# Nanobody design against ribosomal protein bL21

The target is large ribosomal subunit protein bL21: MYAVFQSGGKQHRVAEGQIVRLEKLNVETGATIDFNEVLMVAAGDTFKVGAPFVEGGKVVAEVVAHGRGEKVTIVKFRRRKHHRKQAGHRQWFTEVKITGISA

Starting nanobody, numbered sequentially like the target: EVQLLESGGGEVQPGGSLRLSCAASGFTFSEYWMSWYRQAPGKQREWVSTILQDGWTFYAESVKGRFTISRDNAKNTLYLQMSSLRAEDTAVYYCATYKPGSYTKNGDDGFDYWGQGTLVTVKP

All structures and binding effects described here are computed, not measured.

## The Phe47 surface and the Ala51–Pro52 loop

The first variant combines Thr50Met, Ser102Glu and Tyr103Gln in the nanobody, and predicted affinity decreases sharply. Originally, Thr50 in CDR2 rests against target Phe47, while in CDR3 Ser102 grazes target Gly50 through Pro52 and Tyr103 lies on Pro52. The variant has no reliable modelled pose, so the cause is unclear.

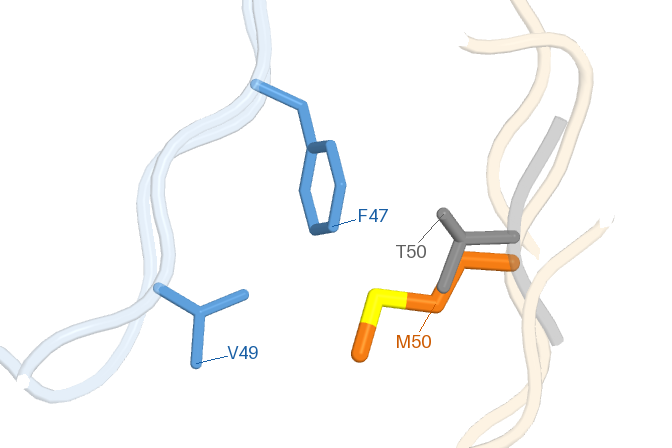
Thr50Met near target Phe47 and Val49, with the old side chain gray, the new one orange and target residues blue. The close-ups each come from a single predicted structure, whose polar contacts are dashed; the text counts only contacts that most of the models share.

Lys105Arg, also made on the starting design, is predicted to be neutral and is not kept. Both long, positive side chains lie against target Ala51, so arginine appears to add nothing.

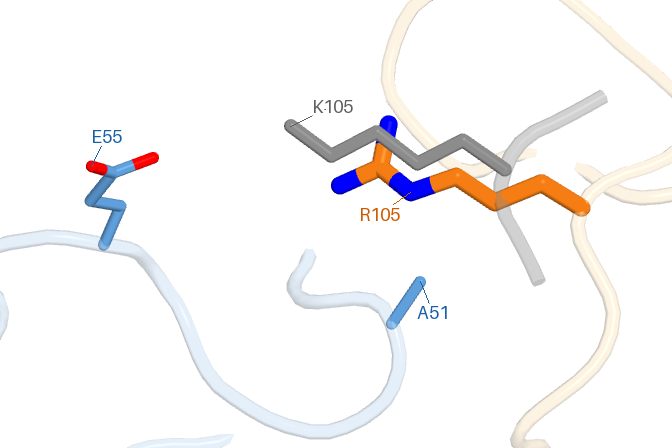
Lys105Arg beside target Ala51 and Glu55.

Together, Gln53Trp, Gly101Val and Tyr103Met are predicted to impair binding. The first two enlarge residues that only skim target Arg13 and Pro52, respectively, and the third removes the ring resting on Pro52. The new contacts cannot be assigned with confidence.

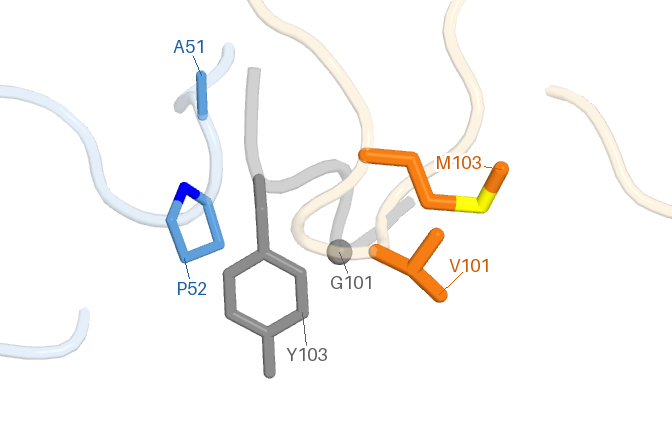
Tyr103Met and Gly101Val overlaid on the earlier pose, near target Ala51 and Pro52.

With Thr50Trp, Phe58Met and Ser102Trp, predicted affinity is far lower. Phe58 had spanned target Tyr2, Met40, Ala42 and Phe47, sharing the last with Thr50. Tryptophan at 50 might crowd this hydrophobic patch, but the pose is too uncertain to tell.

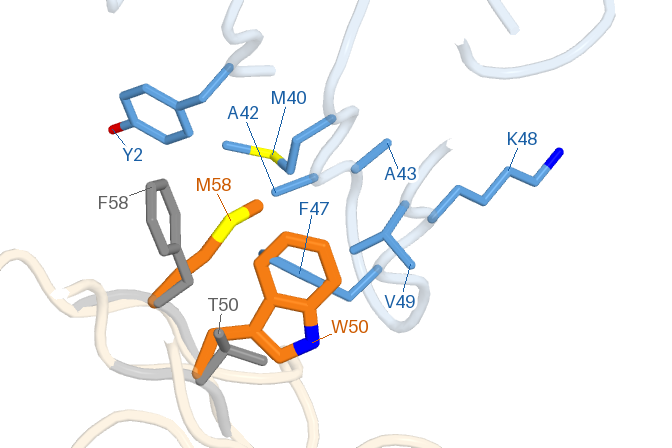
Phe58Met and Thr50Trp overlaid on the earlier pose, with target Tyr2, Met40, Ala42 and Phe47.

The combination of Trp33Val, Ser102Trp and Phe111Lys is predicted to be strongly deleterious. Trp33 and Phe111 both cover target Phe47 and Val49, and Trp33 also reaches Met40. No dependable pose emerges, though losing two aromatic side chains and bringing a charge to a nonpolar surface is plausibly costly.

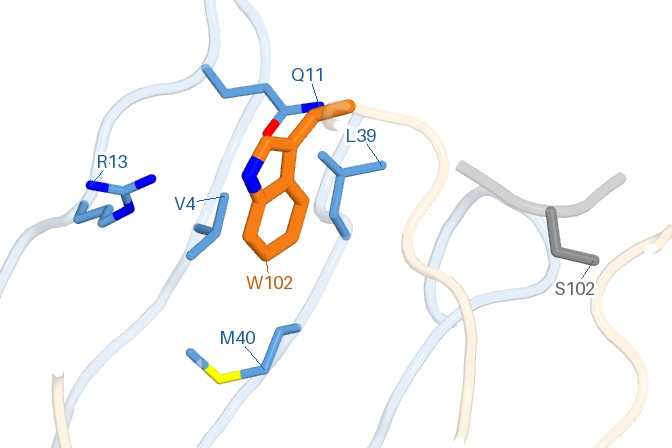
Ser102Trp overlaid on the earlier pose, near target Val4, Gln11, Leu39 and Met40.

## CDR2 and the Tyr2–Arg13 patch

Asp54Gly, Ser102Gly and Lys105Arg leave predicted affinity about the same. All three positions lose steady contact, including the salt bridge from Asp54 to target Arg13. Nanobody Phe58 and Tyr103 also leave target Phe47 and Pro52. New contacts may compensate: nanobody Trp33, Phe58 and Trp56 reach target Leu39, Arg13 and Val4, respectively.

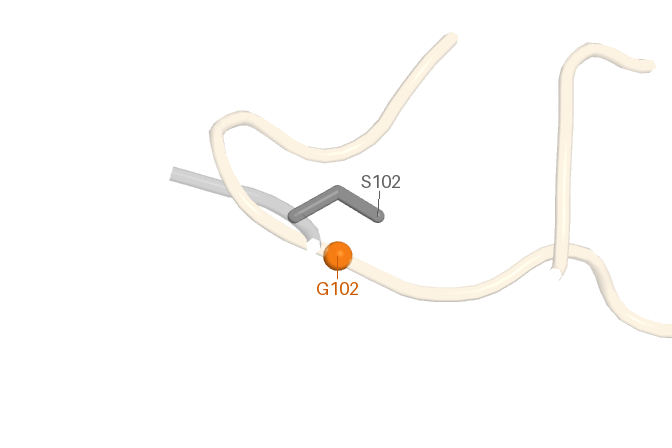
Ser102Gly, with no target residue close enough to draw.

Leu52Asn, Asp54Ala and Ser102Gly are predicted to be deleterious, leaving the start as the best design so far. The salt-bridging carboxylate goes again, and Leu52, which brushed target Arg13 and Phe47, becomes polar. Without a trustworthy pose, no single mutation can be blamed.

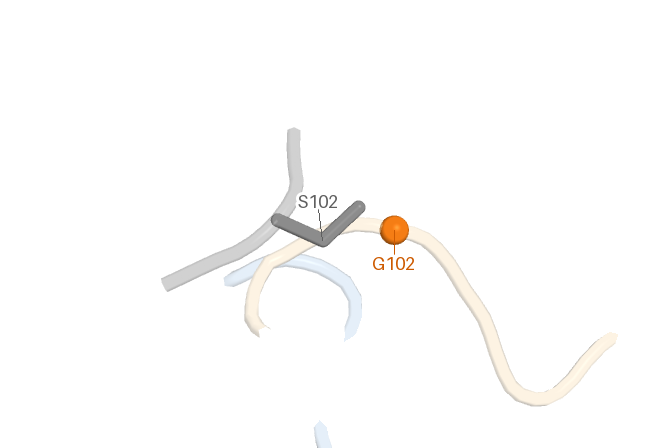
The Ser102Gly site in this variant, with no target residue within drawing range.

Trp56Phe alone is predicted to improve binding and is carried forward. Phenylalanine keeps the contacts with target Tyr2 and Arg13, while nanobody Tyr103 gains one with target Phe53. The smaller ring may fit this patch more comfortably, since it reaches the same partners with less bulk.

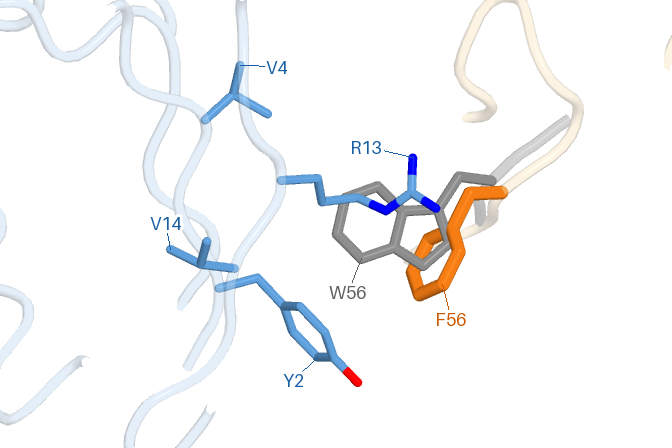
Trp56Phe among target Tyr2, Val4, Arg13 and Val14.

Adding Gln53Asp, Phe58Ile and Asp108Ala increases predicted affinity, and all three are retained. Positions 53 and 108 make no lasting contact before or after. Ile58 keeps only target Ala42 from phenylalanine's partners, but framework Glu61 gains a backbone hydrogen bond with target Gly44, Ser62 gains a hydrogen bond to target Asp45, and Tyr98 settles against target Gly50. Less bulk at 58 may let the framework approach the Gly44–Asp45 loop, although no variant isolates that mutation.

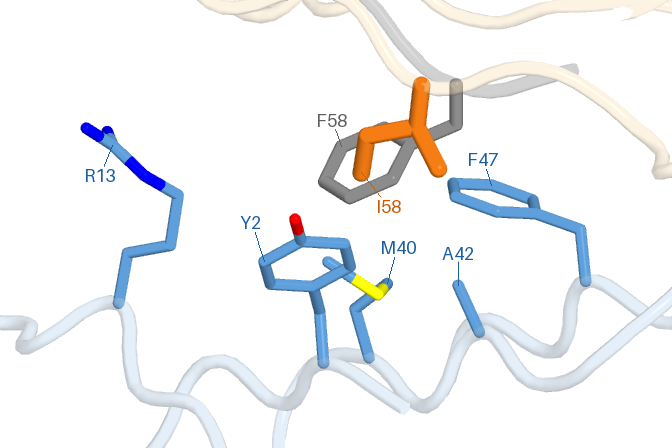
Phe58Ile with target Tyr2, Met40, Ala42 and Phe47.

On this background, Asp54Gly, Gly101Leu and Ser102Gly are predicted to be neutral and are dropped. Leu101 gains hydrophobic contact with target Leu39 and Phe53, while the salt bridge to target Arg13 disappears and Tyr103 leaves target Pro52. These changes may cancel out.

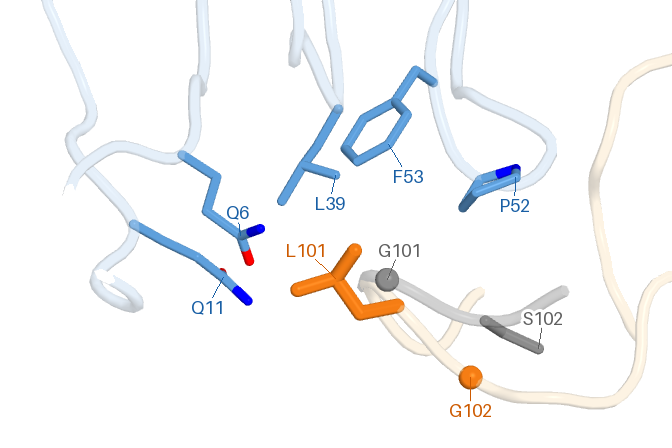
Gly101Leu and Ser102Gly near target Leu39, Pro52 and Phe53.

Phe56Tyr lowers predicted affinity. The ring still meets target Arg13 but loses Tyr2. Since phenylalanine also outperforms tryptophan, the site seems to prefer a compact ring without a polar group.

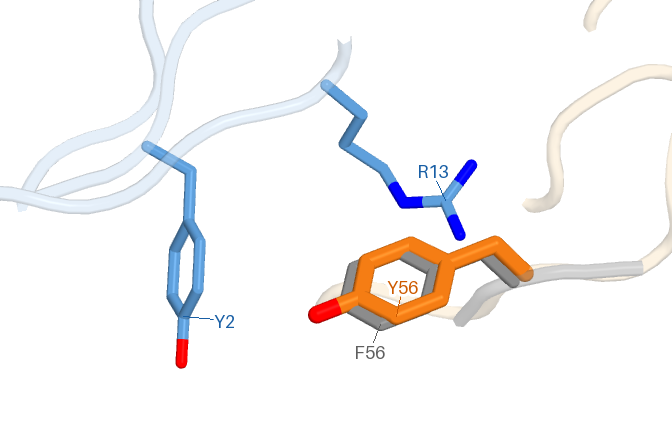
Phe56Tyr beside target Tyr2 and Arg13.

## The Phe47–Gly50 strand and its surroundings

Thr50Met, Asp54Trp and Phe111Trp are predicted to impair binding severely. They enlarge both Thr50 and Phe111 where these meet target Phe47, and remove the salt bridge to target Arg13. Overcrowding is possible, but the complex cannot be modelled reliably.

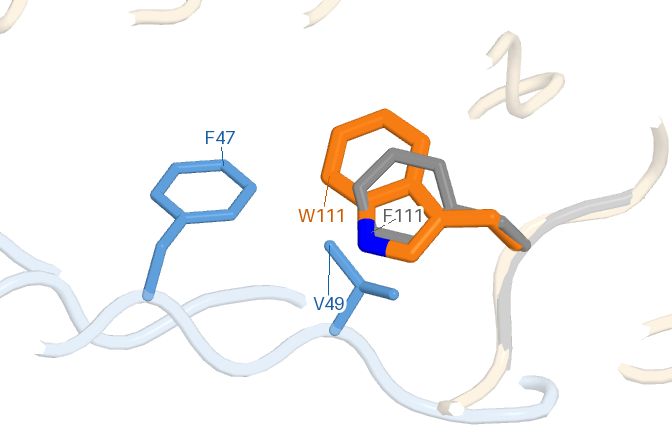
Phe111Trp overlaid on the earlier pose, with target Phe47 and Val49.

Predicted affinity decreases with Gly101Arg, Tyr103Gly and Gly110Arg. Arg110 lies along target Val49 through Ala51 and hydrogen-bonds to the Gly50 backbone. However, Arg101 only grazes the target, Gly103 gives up target Pro52, and nanobody Trp33 and Tyr98 lose packing against target Val49 and Gly50, respectively. The new contacts may displace more valuable ones.

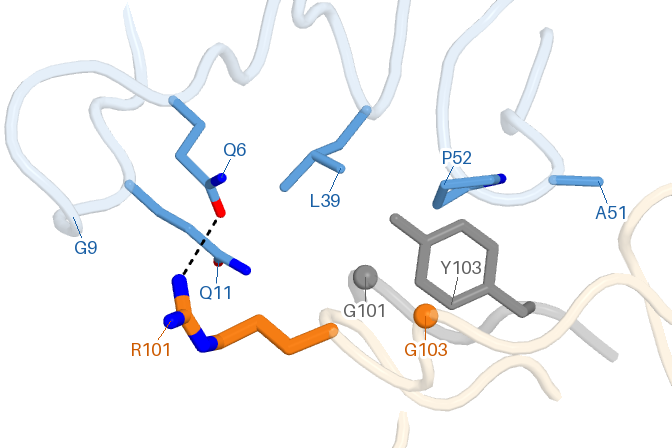
Gly101Arg and Tyr103Gly near target Gln6, Gly9, Gln11 and Pro52.

A variant carrying Trp33Tyr, Asp54Gln and Ile58Arg has much lower predicted affinity. In the best design so far, Trp33 covers target Val4, Met40 and Val49, Asp54 pairs with target Arg13, and Ile58 touches target Ala42. A smaller ring at 33 and a charge at 58 may suit their nonpolar partners poorly, though the new pose is uncertain.

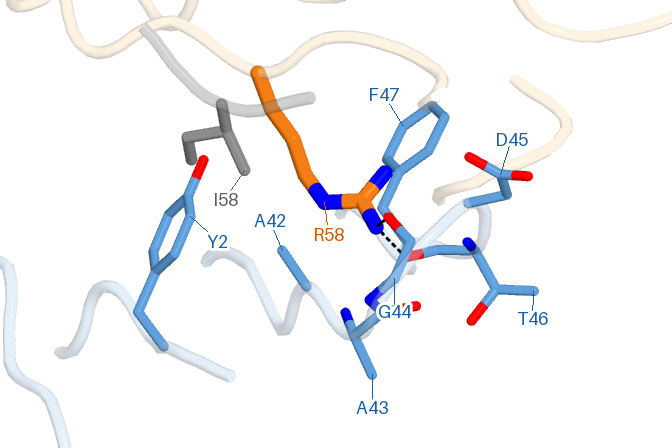
Ile58Arg near target Tyr2 and Ala42 through Phe47.

Ser35His, Tyr98Asp and Phe111Arg are predicted to be highly deleterious. His35 makes fuller contact with target Phe47, but Asp98 loses the hydrogen bond to target Gly50, and both new charged residues only skim the strand their aromatic predecessors covered. Nanobody Trp33 and Tyr103 also lose target Val49 and Pro52. Loss of hydrophobic cover is a likely explanation.

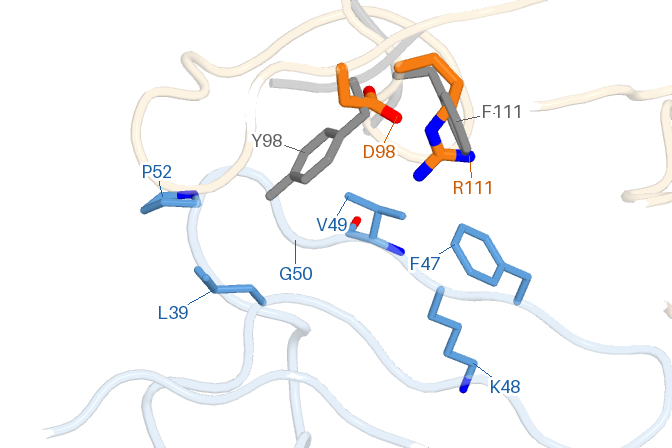
Tyr98Asp and Phe111Arg along target Phe47 through Gly50.

## CDR3 around Gln11, Leu39 and Ala51

Gly101Ser, Tyr103Pro and Thr104Asp are predicted to be beneficial and join the best design so far. Pro103 keeps target Pro52 and adds Leu39, Ser101 brushes target Gln11, and Asp104 has no stable partner. Hydrogen bonds appear from nanobody Tyr37 to the target Phe47 backbone, and from the nanobody Pro100 backbone to target Gln11. Losing a glycine and gaining a proline may hold CDR3 in a useful shape, but the credit belongs to the set.

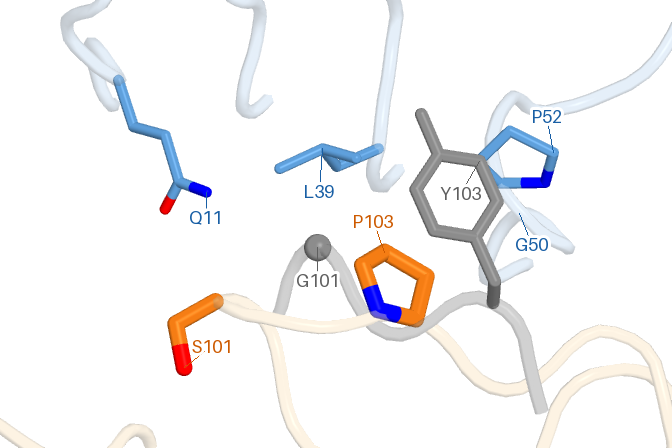
Tyr103Pro and Gly101Ser near target Gln11, Leu39 and Pro52, with the old binder overlaid on the new pose.

Next, Lys105Ile is predicted to impair binding. Isoleucine retains target Ala51 and adds Pro52, so the contacts do not explain the decline.

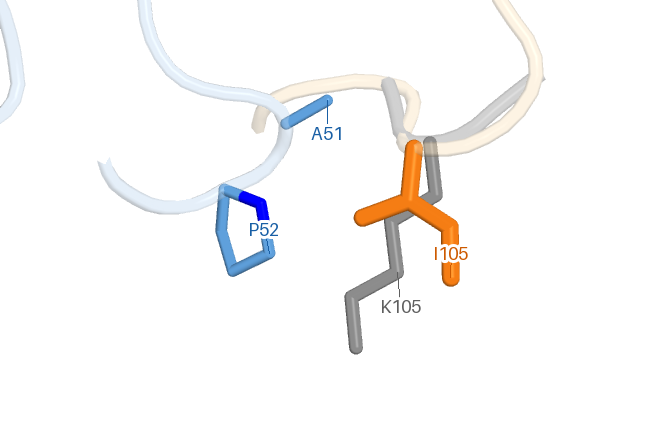
Lys105Ile beside target Ala51 and Pro52.

With Lys105Phe, predicted affinity is also lower, so lysine stays. The ring meets target Pro52 instead of Ala51, and nanobody Pro103 loses its own Pro52 contact. Given that arginine was neutral earlier, this position may favor a flexible, positive side chain over a hydrophobic one.

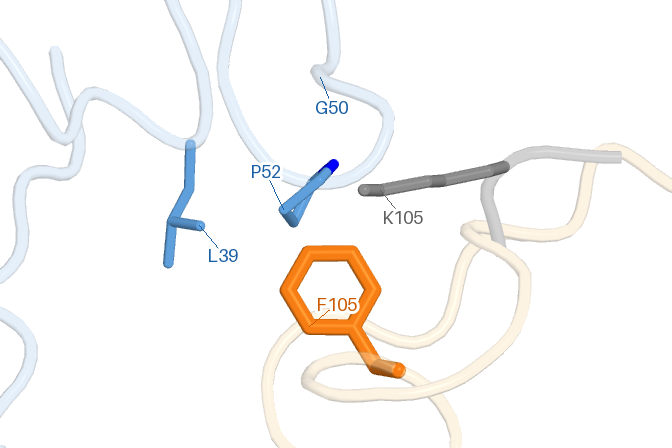
Lys105Phe near target Leu39, Gly50 and Pro52, with the old binder overlaid on the new pose.

## The whole interface

The best design overall carries Gln53Asp, Trp56Phe, Phe58Ile, Gly101Ser, Tyr103Pro, Thr104Asp and Asp108Ala. Its predicted affinity is far higher than the starting design's, and its interface is modelled with confidence.

Final sequence: EVQLLESGGGEVQPGGSLRLSCAASGFTFSEYWMSWYRQAPGKQREWVSTILDDGFTIYAESVKGRFTISRDNAKNTLYLQMSSLRAEDTAVYYCATYKPSSPDKNGADGFDYWGQGTLVTVKP

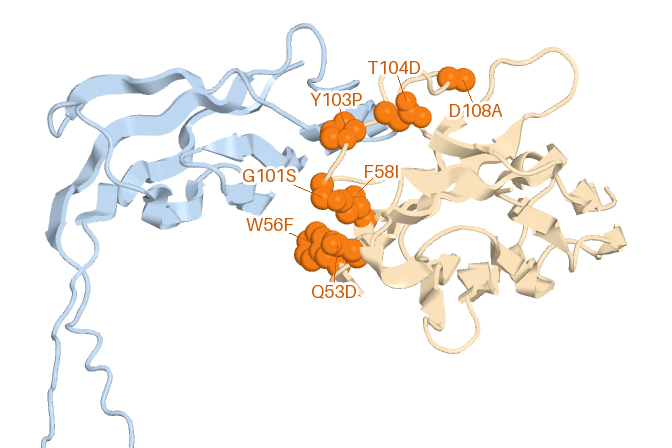
The final complex, with the target pale blue, the nanobody pale orange and side chains that differ from the start as orange spheres.

The predictions favor aromatic cover of target Met40, Phe47 and Val49, supplied by nanobody Trp33, Trp47, Tyr98 and Phe111 alongside a small Thr50. Phenylalanine is the preferred ring at 56, facing target Tyr2 and Arg13. Ile58 and Pro103, each introduced with other mutations, provide compact nonpolar contacts. Hydrogen bonds surround this core, from nanobody Glu61 and Ser62 to the target Gly44–Asp45 loop, Tyr37 and Tyr98 to the target backbone, and Pro100 to target Gln11. The Asp54 salt bridge appears dispensable when other contacts form.

The predictions argue against tyrosine at nanobody position 56 and hydrophobic replacements for Lys105. Less certainly, because the evidence comes from combined mutations, they disfavor bulk at 50, smaller residues at 33, and charges at 58, 98 or 111.